# Design review of a nanobody against a Heyndrickxia minor capsid protein

The nanobody covered a patch of beta strands and adjoining loops on a minor capsid protein from Heyndrickxia. The patch mixed small polar side chains and exposed hydrophobic ones with several charged groups. All structures and changes in binding described here came from computer prediction, and none was measured in a laboratory.

The target sequence, possibly a single domain of the protein, was: MMPHTVQLQSYSGSSRYGESYADPVTITHVRVVPKSQLKTQLTFGFNAETIDFASMLFIDVSTSKQITDGAEQDLKIVPKEKDKVIFKGKEYVIQSADELLAGDKVHHYECGLNGV

The starting nanobody, 113 residues long, was: EVQLVESGGGVVQPGGSLRLSCVASRITSPLKLMAWYRQTPGNQRDWLATITSKNFKEYADSVKGRFTVSRDNAKNTVYLQMNSLRPEDTALYYCRDFGNGYWGQGTLVTVSS

Folding the sequences together gives this model.
Amino acid sequence: MMPHTVQLQSYSGSSRYGESYADPVTITHVRVVPKSQLKTQLTFGFNAETIDFASMLFIDVSTSKQITDGAEQDLKIVPKEKDKVIFKGKEYVIQSADELLAGDKVHHYECGLNGV
Amino acid sequence: EVQLVESGGGVVQPGGSLRLSCVASRITSPLKLMAWYRQTPGNQRDWLATITSKNFKEYADSVKGRFTVSRDNAKNTVYLQMNSLRPEDTALYYCRDFGNGYWGQGTLVTVSS
Repeated sequence: MMPHTVQLQSYSGSSRYGESYADPVTITHVRVVPKSQLKTQLTFGFNAETIDFASMLFIDVSTSKQITDGAEQDLKIVPKEKDKVIFKGKEYVIQSADELLAGDKVHHYECGLNGV
Repeated sequence: EVQLVESGGGVVQPGGSLRLSCVASRITSPLKLMAWYRQTPGNQRDWLATITSKNFKEYADSVKGRFTVSRDNAKNTVYLQMNSLRPEDTALYYCRDFGNGYWGQGTLVTVSS
């Protein structure tokens, strides 16, 4: 089930003004899994703690669409580390963007999100 | 630095309507992504609606069908049309500009019999 919509701003690099981002692209039919569903944390040593993502973003190449000129179009954008994601009024940065393949083509993306 | 000013709040009876405005000034780049929130005492701000520079709109379930967000790019203004107001809509309403990270000062809406 892919019921969610996000705004994705591709990272375009550091500039004299700090971090730079492209205009937001609306991506529909994605899934965001919130922090409340993340696993128990552990730290190295006696009580090690692992840094978990605040949320996971799933984008399916065939199901997810991007909005162009007010209409859904086939997904062309590729989520990458450092991209900004806005979901339900909250800002996140993509900390990891894993491509999962079906054959030699990307089937979907799994993106770890941390809050800004 | 960007300045956001909300206006249009007031006192209305249940079932009434209000239109809120959020005017941006001192902008150095076009407003890309704007959102509306509300807050009651003792609670965190609740997200209500988002509007992109391309007029894509998204709403929280609690207001979908009753609230409409819109924008006038020539005036650097975003609006929130609130219809079928309920007592639970009583709150301080804020706008936010994600491009610059700023909040407005808020405008109070009171829905009471």

Residues are numbered sequentially along each chain, not by an antibody scheme. In the starting model, the binder's CDR1 placed Lys32 against target Asp23 and Pro24, and Leu33 against Gln7 and Ile86. Phe56 in CDR2 rested on target Thr5 and Thr26. Framework residues Tyr37 and Trp47 met the target loop around Gly89, while Arg96 and Phe98 in CDR3 reached target Glu91. A script chose the changes, and each variant was compared with the parent sequence, meaning the best design up to that point.

Variant 1. Changing leucine 33 to phenylalanine in CDR1 was predicted to be severely damaging. Leu33 had packed against target Gln7 and Ile86, and with phenylalanine there the nanobody could no longer be placed reliably on the target. Both side chains are hydrophobic, so shape was the likely issue: a broad, rigid ring may not have fitted where leucine did.

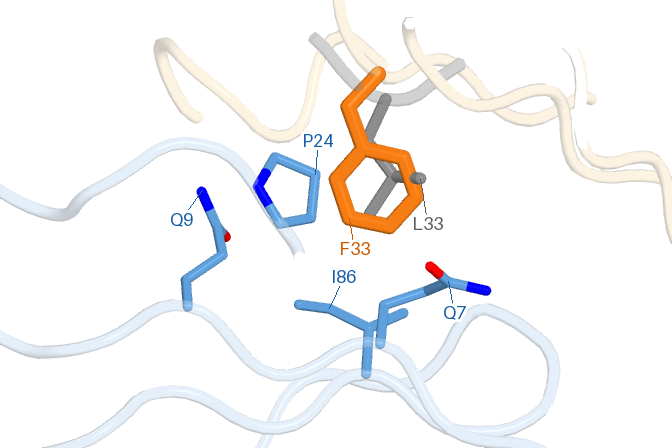
Binder leucine 33 to phenylalanine, with the old side chain in gray, the new one in orange, and target Gln7, Gln9, Pro24 and Ile86 in blue. The close-ups each come from a single predicted structure, whose polar contacts are dashed; some don't hold up in repeat predictions, and the text doesn't count them.

Variant 2. With leucine 33 to glutamine, phenylalanine 56 to glutamine and phenylalanine 98 to histidine, the modelled interface deteriorated sharply. Besides the packing of Leu33, the parent had Phe56 on target Thr5 and Thr26, and Phe98 on Ile86, Gly89 and Glu91. No dependable complex emerged. Making all three side chains more polar probably removed much of the hydrophobic contact, although the loss could not be assigned to any one change.

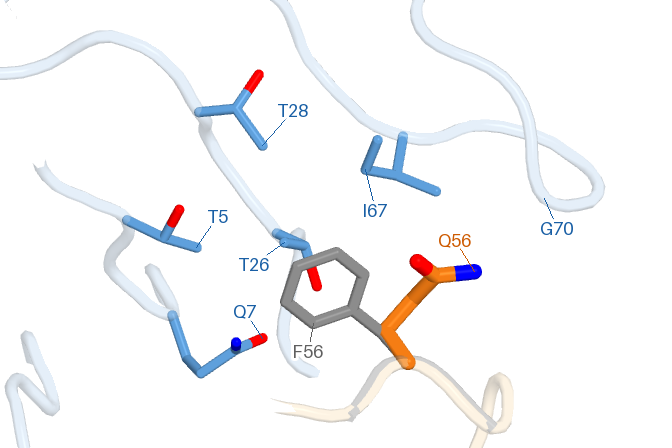
Phenylalanine 56 to glutamine, overlaid on the earlier design's pose, near target Thr5, Gln7, Thr26 and Ile67.

Variant 3. Predicted affinity fell steeply when phenylalanine 56 was changed to serine. The CDR2 ring had lain across target Thr5 and Thr26, and without it the binding mode became uncertain. Threonines on a strand expose methyl groups that an aromatic face can cover, and serine was presumably too small and polar to do the same.

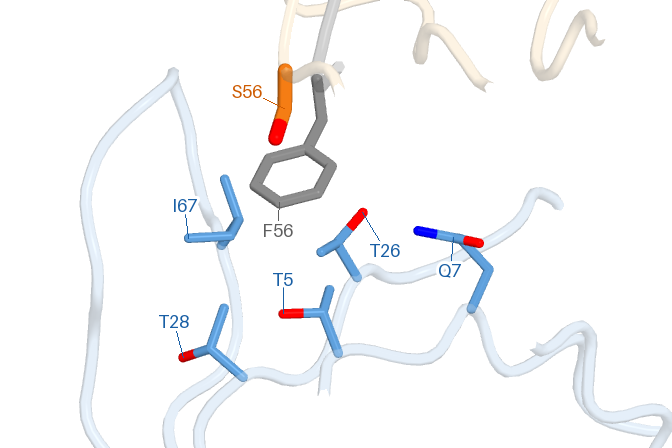
Phenylalanine 56 to serine, with target Thr5, Gln7, Thr26, Thr28 and Ile67.

Variant 4. The combination of threonine 52 to leucine, glutamate 58 to phenylalanine and phenylalanine 98 to serine underperformed badly in silico. In CDR2, Thr52 had only grazed target Gln7 and Thr26, and Glu58 had just reached Thr5. The variant gave no trustworthy pose. Removing the Phe98 ring from target Ile86 and Gly89 was a plausible cause, but crowding by the two larger CDR2 residues could not be excluded.

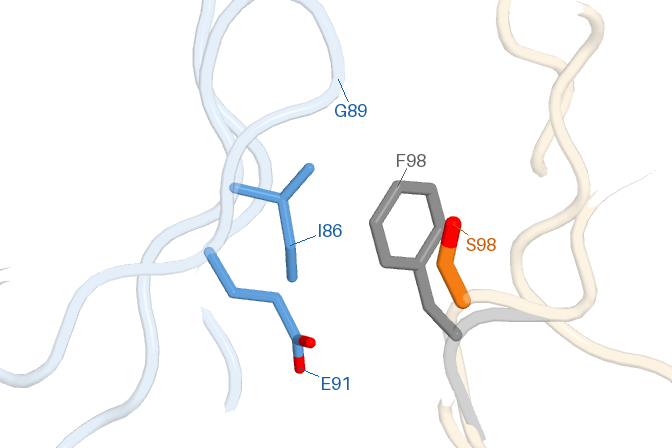
Phenylalanine 98 to serine, superimposed on the earlier design's pose, beside target Ile86, Gly89 and Glu91.

Variant 5. Lysine 32 to arginine was predicted to be tolerated, with essentially no gain or loss. Like lysine, arginine packed on target Asp23 and Pro24 and formed a salt bridge with Asp23. It also made a hydrogen bond to the backbone of target Tyr21, which brought no evident benefit. The two long, positive side chains appeared to do the same job, and the starting design remained the parent sequence.

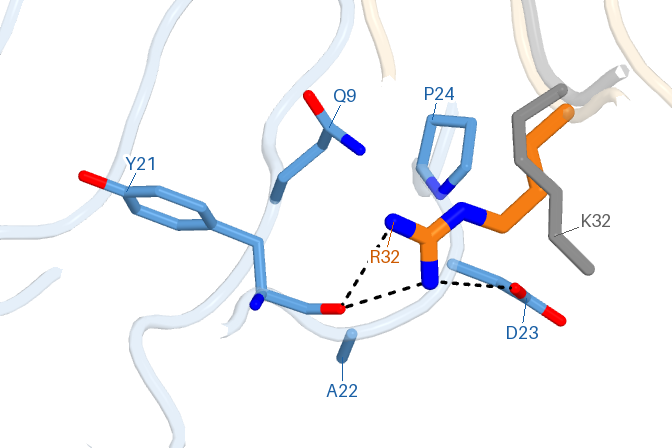
Lysine 32 to arginine, with target Tyr21, Ala22, Asp23 and Pro24.

Variant 6. Serine 29 to proline, lysine 32 to arginine and serine 53 to isoleucine together outperformed the parent sequence in silico. Arg32 held the salt bridge to target Asp23 and bonded to the Tyr21 backbone, though it no longer packed on Pro24. Ile53 in CDR2 packed against Asp23, where serine had made no lasting contact, while position 29 stayed off the target. Since arginine alone had been neutral, the gain may have come from the added packing, from proline stiffening CDR1, or from the combination. All three changes were carried forward.

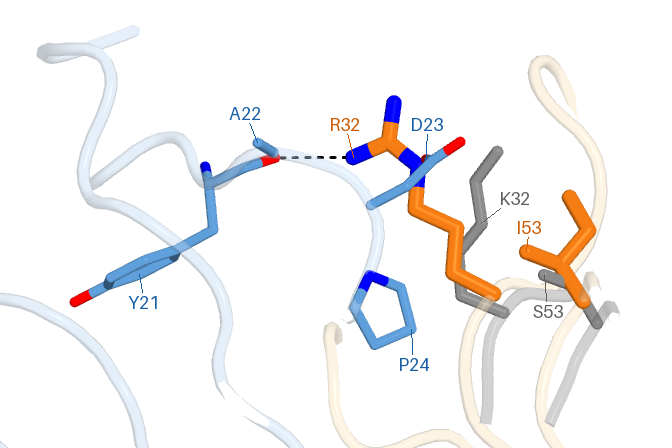
Lysine 32 to arginine and serine 53 to isoleucine, near target Tyr21, Ala22, Asp23 and Pro24.

Variant 7. Phenylalanine 98 to tyrosine was expected to hurt binding. Tyrosine kept the packing on target Ile86, Gly89 and Glu91 and added a hydrogen bond to the Gly89 backbone, so the contacts alone did not explain the decline. One possibility was that the bond did not repay the cost of taking a hydroxyl group out of water.

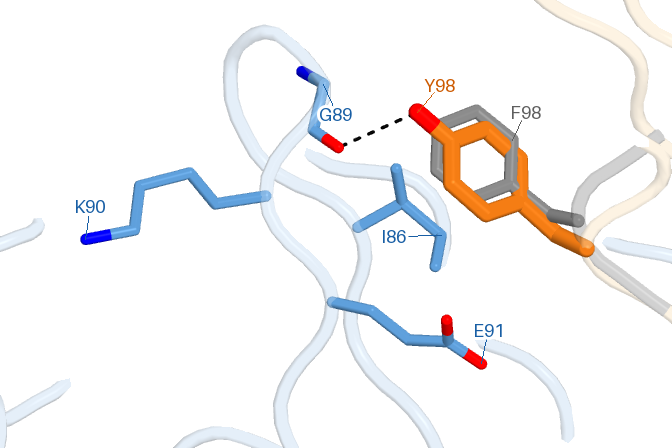
Phenylalanine 98 to tyrosine, with target Ile86, Gly89, Lys90 and Glu91.

Variant 8. Phenylalanine 56 to leucine caused a large drop in predicted affinity. The packing on target Thr5 and Thr26 gave way to a complex that could not be modelled with confidence. Taken with the serine result, this suggested that hydrophobicity was not enough and that the site needed the breadth of a flat ring.

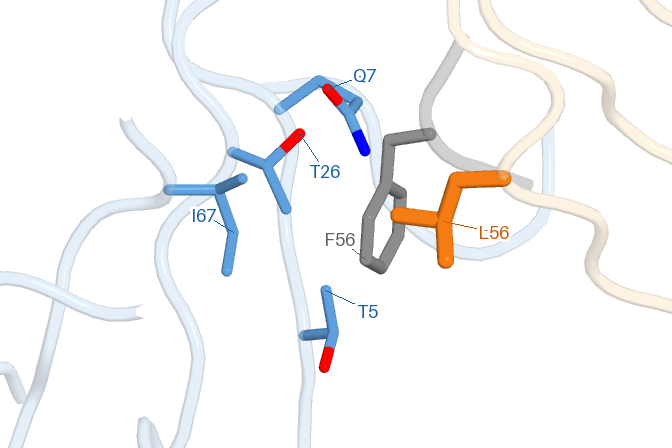
Phenylalanine 56 to leucine, beside target Thr5, Gln7, Thr26 and Ile67.

Variant 9. Arginine 32 to tyrosine, phenylalanine 56 to tyrosine and phenylalanine 98 to histidine were jointly predicted to be very damaging. No reliable pose remained. Tyr32 could not supply the charge that had paired with target Asp23, and the other changes put polar groups on the rings that had covered Thr5, Thr26 and Ile86. Any of these could have contributed, so the variant did not establish whether tyrosine alone would suit position 56.

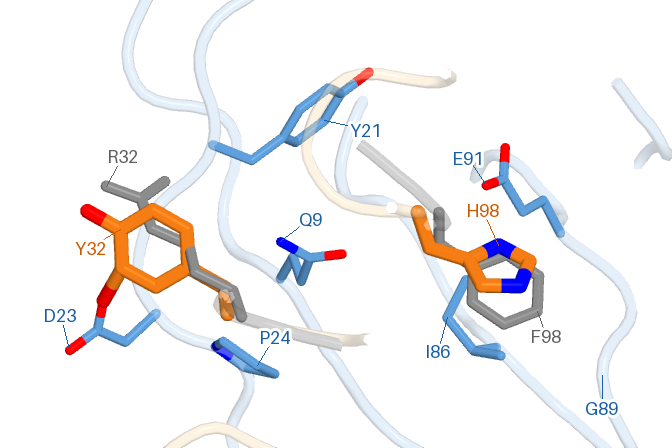
Phenylalanine 98 to histidine and arginine 32 to tyrosine, with target Tyr21, Asp23, Pro24, Ile86, Gly89 and Glu91.

Variant 10. The modelled interface deteriorated greatly with threonine 52 to glycine. In this parent Thr52 packed on target Gln7, a contact glycine could not keep, and the nanobody shifted. Binder Ile53 and Lys54 gained packing on target Ile67 and Gly70, respectively. However, Arg32 lost its bond to the Tyr21 backbone, Leu33 left Ile86, and Phe56 left Thr26. The threonine seemed to help position its neighbours, perhaps by also restraining CDR2.

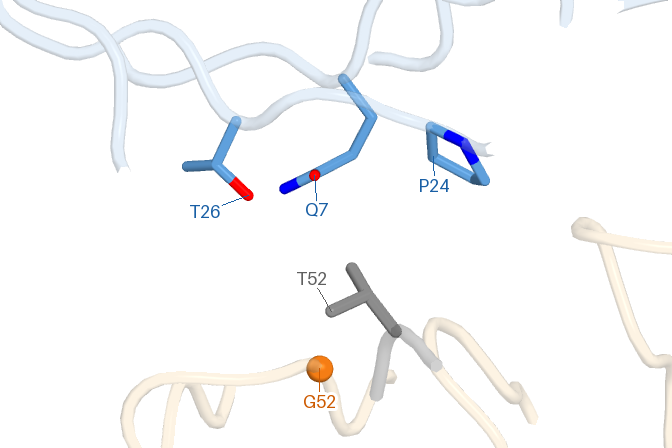
Threonine 52 to glycine, near target Gln7, Pro24 and Thr26.

Variant 11. Leucine 33 to valine was expected to hurt binding considerably. The prediction no longer settled on a credible complex, possibly because the shorter side chain could not reach target Gln7 and Ile86. With phenylalanine also disfavored, this site appeared to require a close match in size and shape.

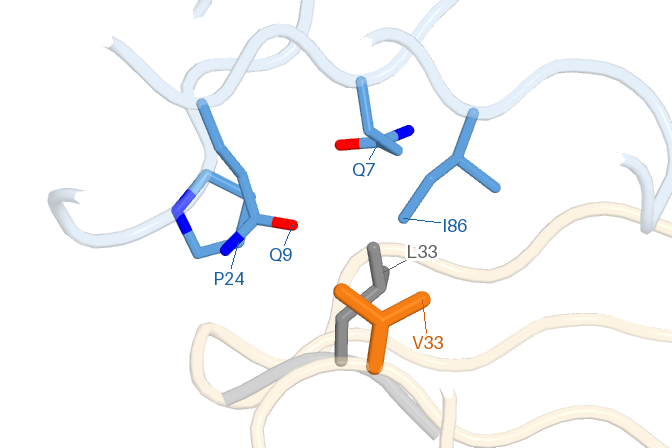
Leucine 33 to valine, with target Gln7, Gln9, Pro24 and Ile86.

Variant 12. Arginine 32 to serine fell far short of the parent sequence in silico. Serine had neither the charge to pair with target Asp23 nor the length to replace arginine's bond to the Tyr21 backbone, and the pose became unreliable. Because lysine had served without that backbone bond, the salt bridge and its accompanying packing were probably the greater loss.

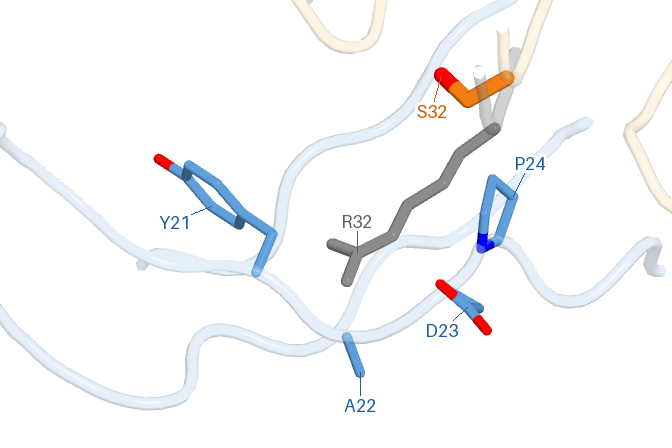
Arginine 32 to serine, beside target Tyr21, Ala22, Asp23 and Pro24.

Variant 13. Predicted affinity rose with methionine 34 to valine. Neither residue touched the target consistently, so the contacts offered no explanation. This CDR1 position usually points into the nanobody core, and a beta-branched residue may have steadied the strand next to Arg32 and Leu33. Val34 joined the parent sequence.

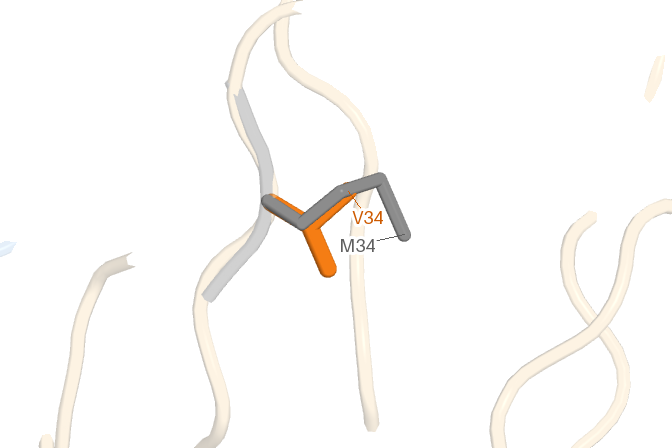
Methionine 34 to valine, with no target residue near enough to be drawn.

Variant 14. Proline 30 to arginine underperformed in silico. This CDR1 position had no stable contact with the target before or after the change. Any effect was therefore likely indirect, perhaps through loss of the rigidity that proline gave the loop leading to Arg32.

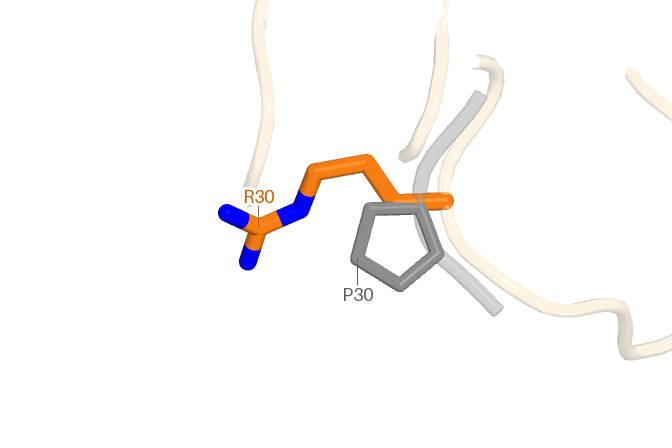
Proline 30 to arginine, too far from the target for any of its residues to appear.

Variant 15. Glycine 99 to lysine in CDR3 was predicted to be damaging. Neither residue made a persistent target contact, leaving the cause unclear. Target Lys84 and Glu91 both lay nearby, and an added positive charge may have been repelled by the former more than it was attracted to the latter.

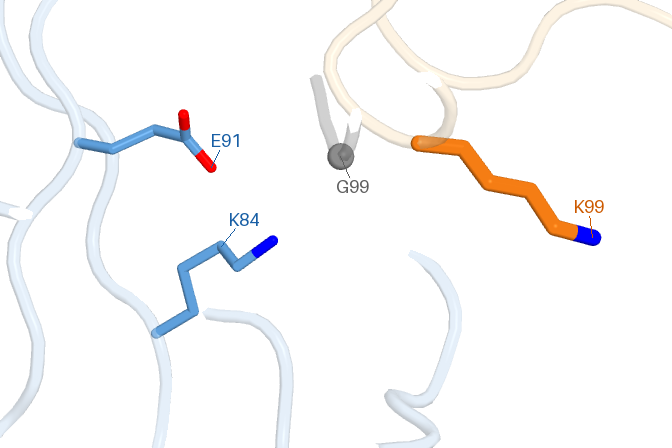
Glycine 99 to lysine, with target Lys84 and Glu91.

Variant 16. Proline 30 to arginine, arginine 32 to lysine and glycine 99 to aspartate left predicted affinity about level. Lys32 reproduced arginine's contacts with target Asp23 and the Tyr21 backbone, Arg30 stayed clear of the target, and Asp99 formed a hydrogen bond with target Gln9. Since Arg30 alone had been unfavorable, another change may have offset it. The parent sequence was kept.

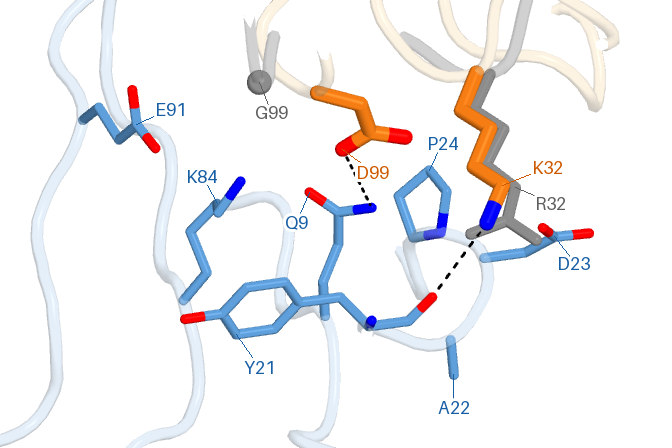
Arginine 32 to lysine and glycine 99 to aspartate, near target Gln9, Tyr21, Asp23, Lys84 and Glu91.

Variant 17. On its own, glycine 99 to aspartate was predicted to be advantageous. Asp99 only brushed target Gln9, and binder Leu33 lost a contact it had made with Pro24 in the parent, so direct contacts did not account for the gain. The opposite results for lysine and aspartate were consistent with a preference for negative charge here, possibly owing to target Lys84. Asp99 was carried forward.

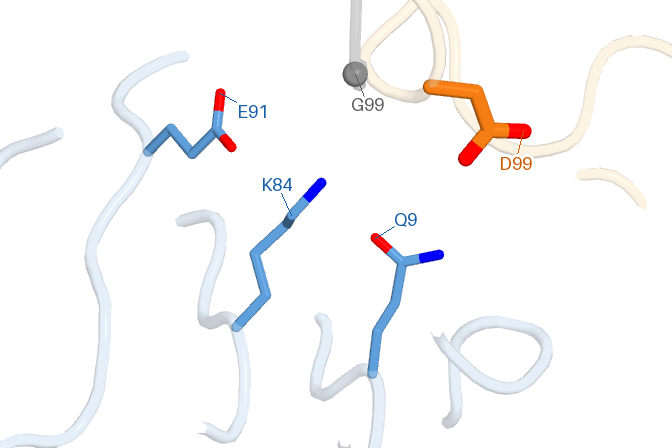
Glycine 99 to aspartate, with target Gln9, Lys84 and Glu91.

Variant 18. With arginine 32 to isoleucine, the modelled interface deteriorated severely. Isoleucine could form neither the salt bridge to target Asp23 nor a side-chain bond to the Tyr21 backbone, and no convincing pose was found. Hydrophobic bulk did not rescue the position, supporting the inference that it needed a long, positively charged side chain.

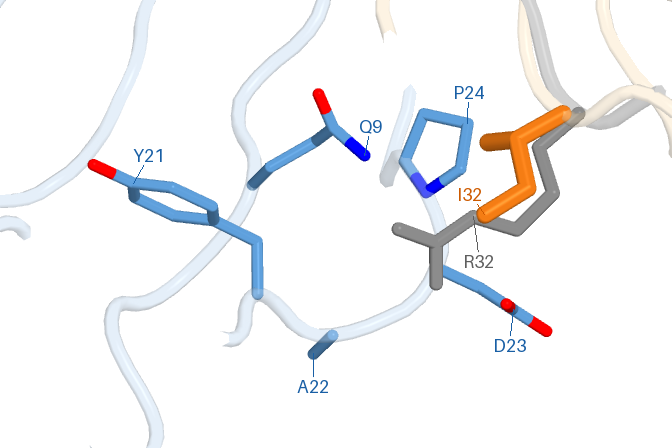
Arginine 32 to isoleucine, laid over the earlier design's pose, with target Tyr21, Ala22, Asp23 and Pro24.

Variant 17 was the best design overall. It carried serine 29 to proline, lysine 32 to arginine, methionine 34 to valine, serine 53 to isoleucine and glycine 99 to aspartate. It far outperformed the starting design in silico, and its interface was predicted with confidence. In the final model, binder Phe56 also reached target Ile67, and the backbone of Phe98 formed a hydrogen bond with target Lys84.

The final sequence was: EVQLVESGGGVVQPGGSLRLSCVASRITPPLRLVAWYRQTPGNQRDWLATITIKNFKEYADSVKGRFTVSRDNAKNTVYLQMNSLRPEDTALYYCRDFDNGYWGQGTLVTVSS

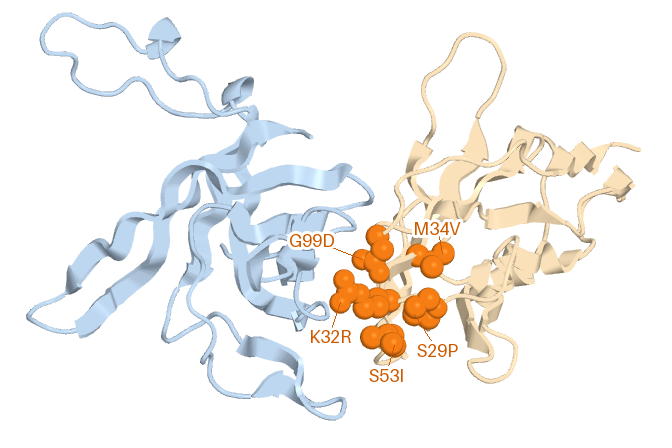
The whole final complex, with the target in pale blue, the binder in pale orange, and side chains that differ from the start as orange spheres.

On this target, the predictions favored a long, positive side chain at binder position 32, either arginine or lysine, paired with target Asp23. They favored closely fitted packing across the strands: Leu33 on target Gln7 and Ile86, Thr52 on Gln7, Phe56 on Thr5, Thr26 and Ile67, and Phe98 on Ile86, Gly89 and Glu91. Binder Tyr37 and Trp47 against the Gly89 loop, and the salt bridge from Arg96 to target Glu91, were present in both the starting and final models but were never varied.

The predictions disfavored uncharged residues at binder position 32, a larger or smaller one at 33, glycine at 52, loss of the ring at 56 and an added hydroxyl at 98. An extra hydrogen bond did not by itself make a design better. The computed gains came with the main packing residues left intact and changes made around them: valine at 34, aspartate rather than lysine at 99, and Pro29 and Ile53 introduced together with Arg32, with Pro30 left in place.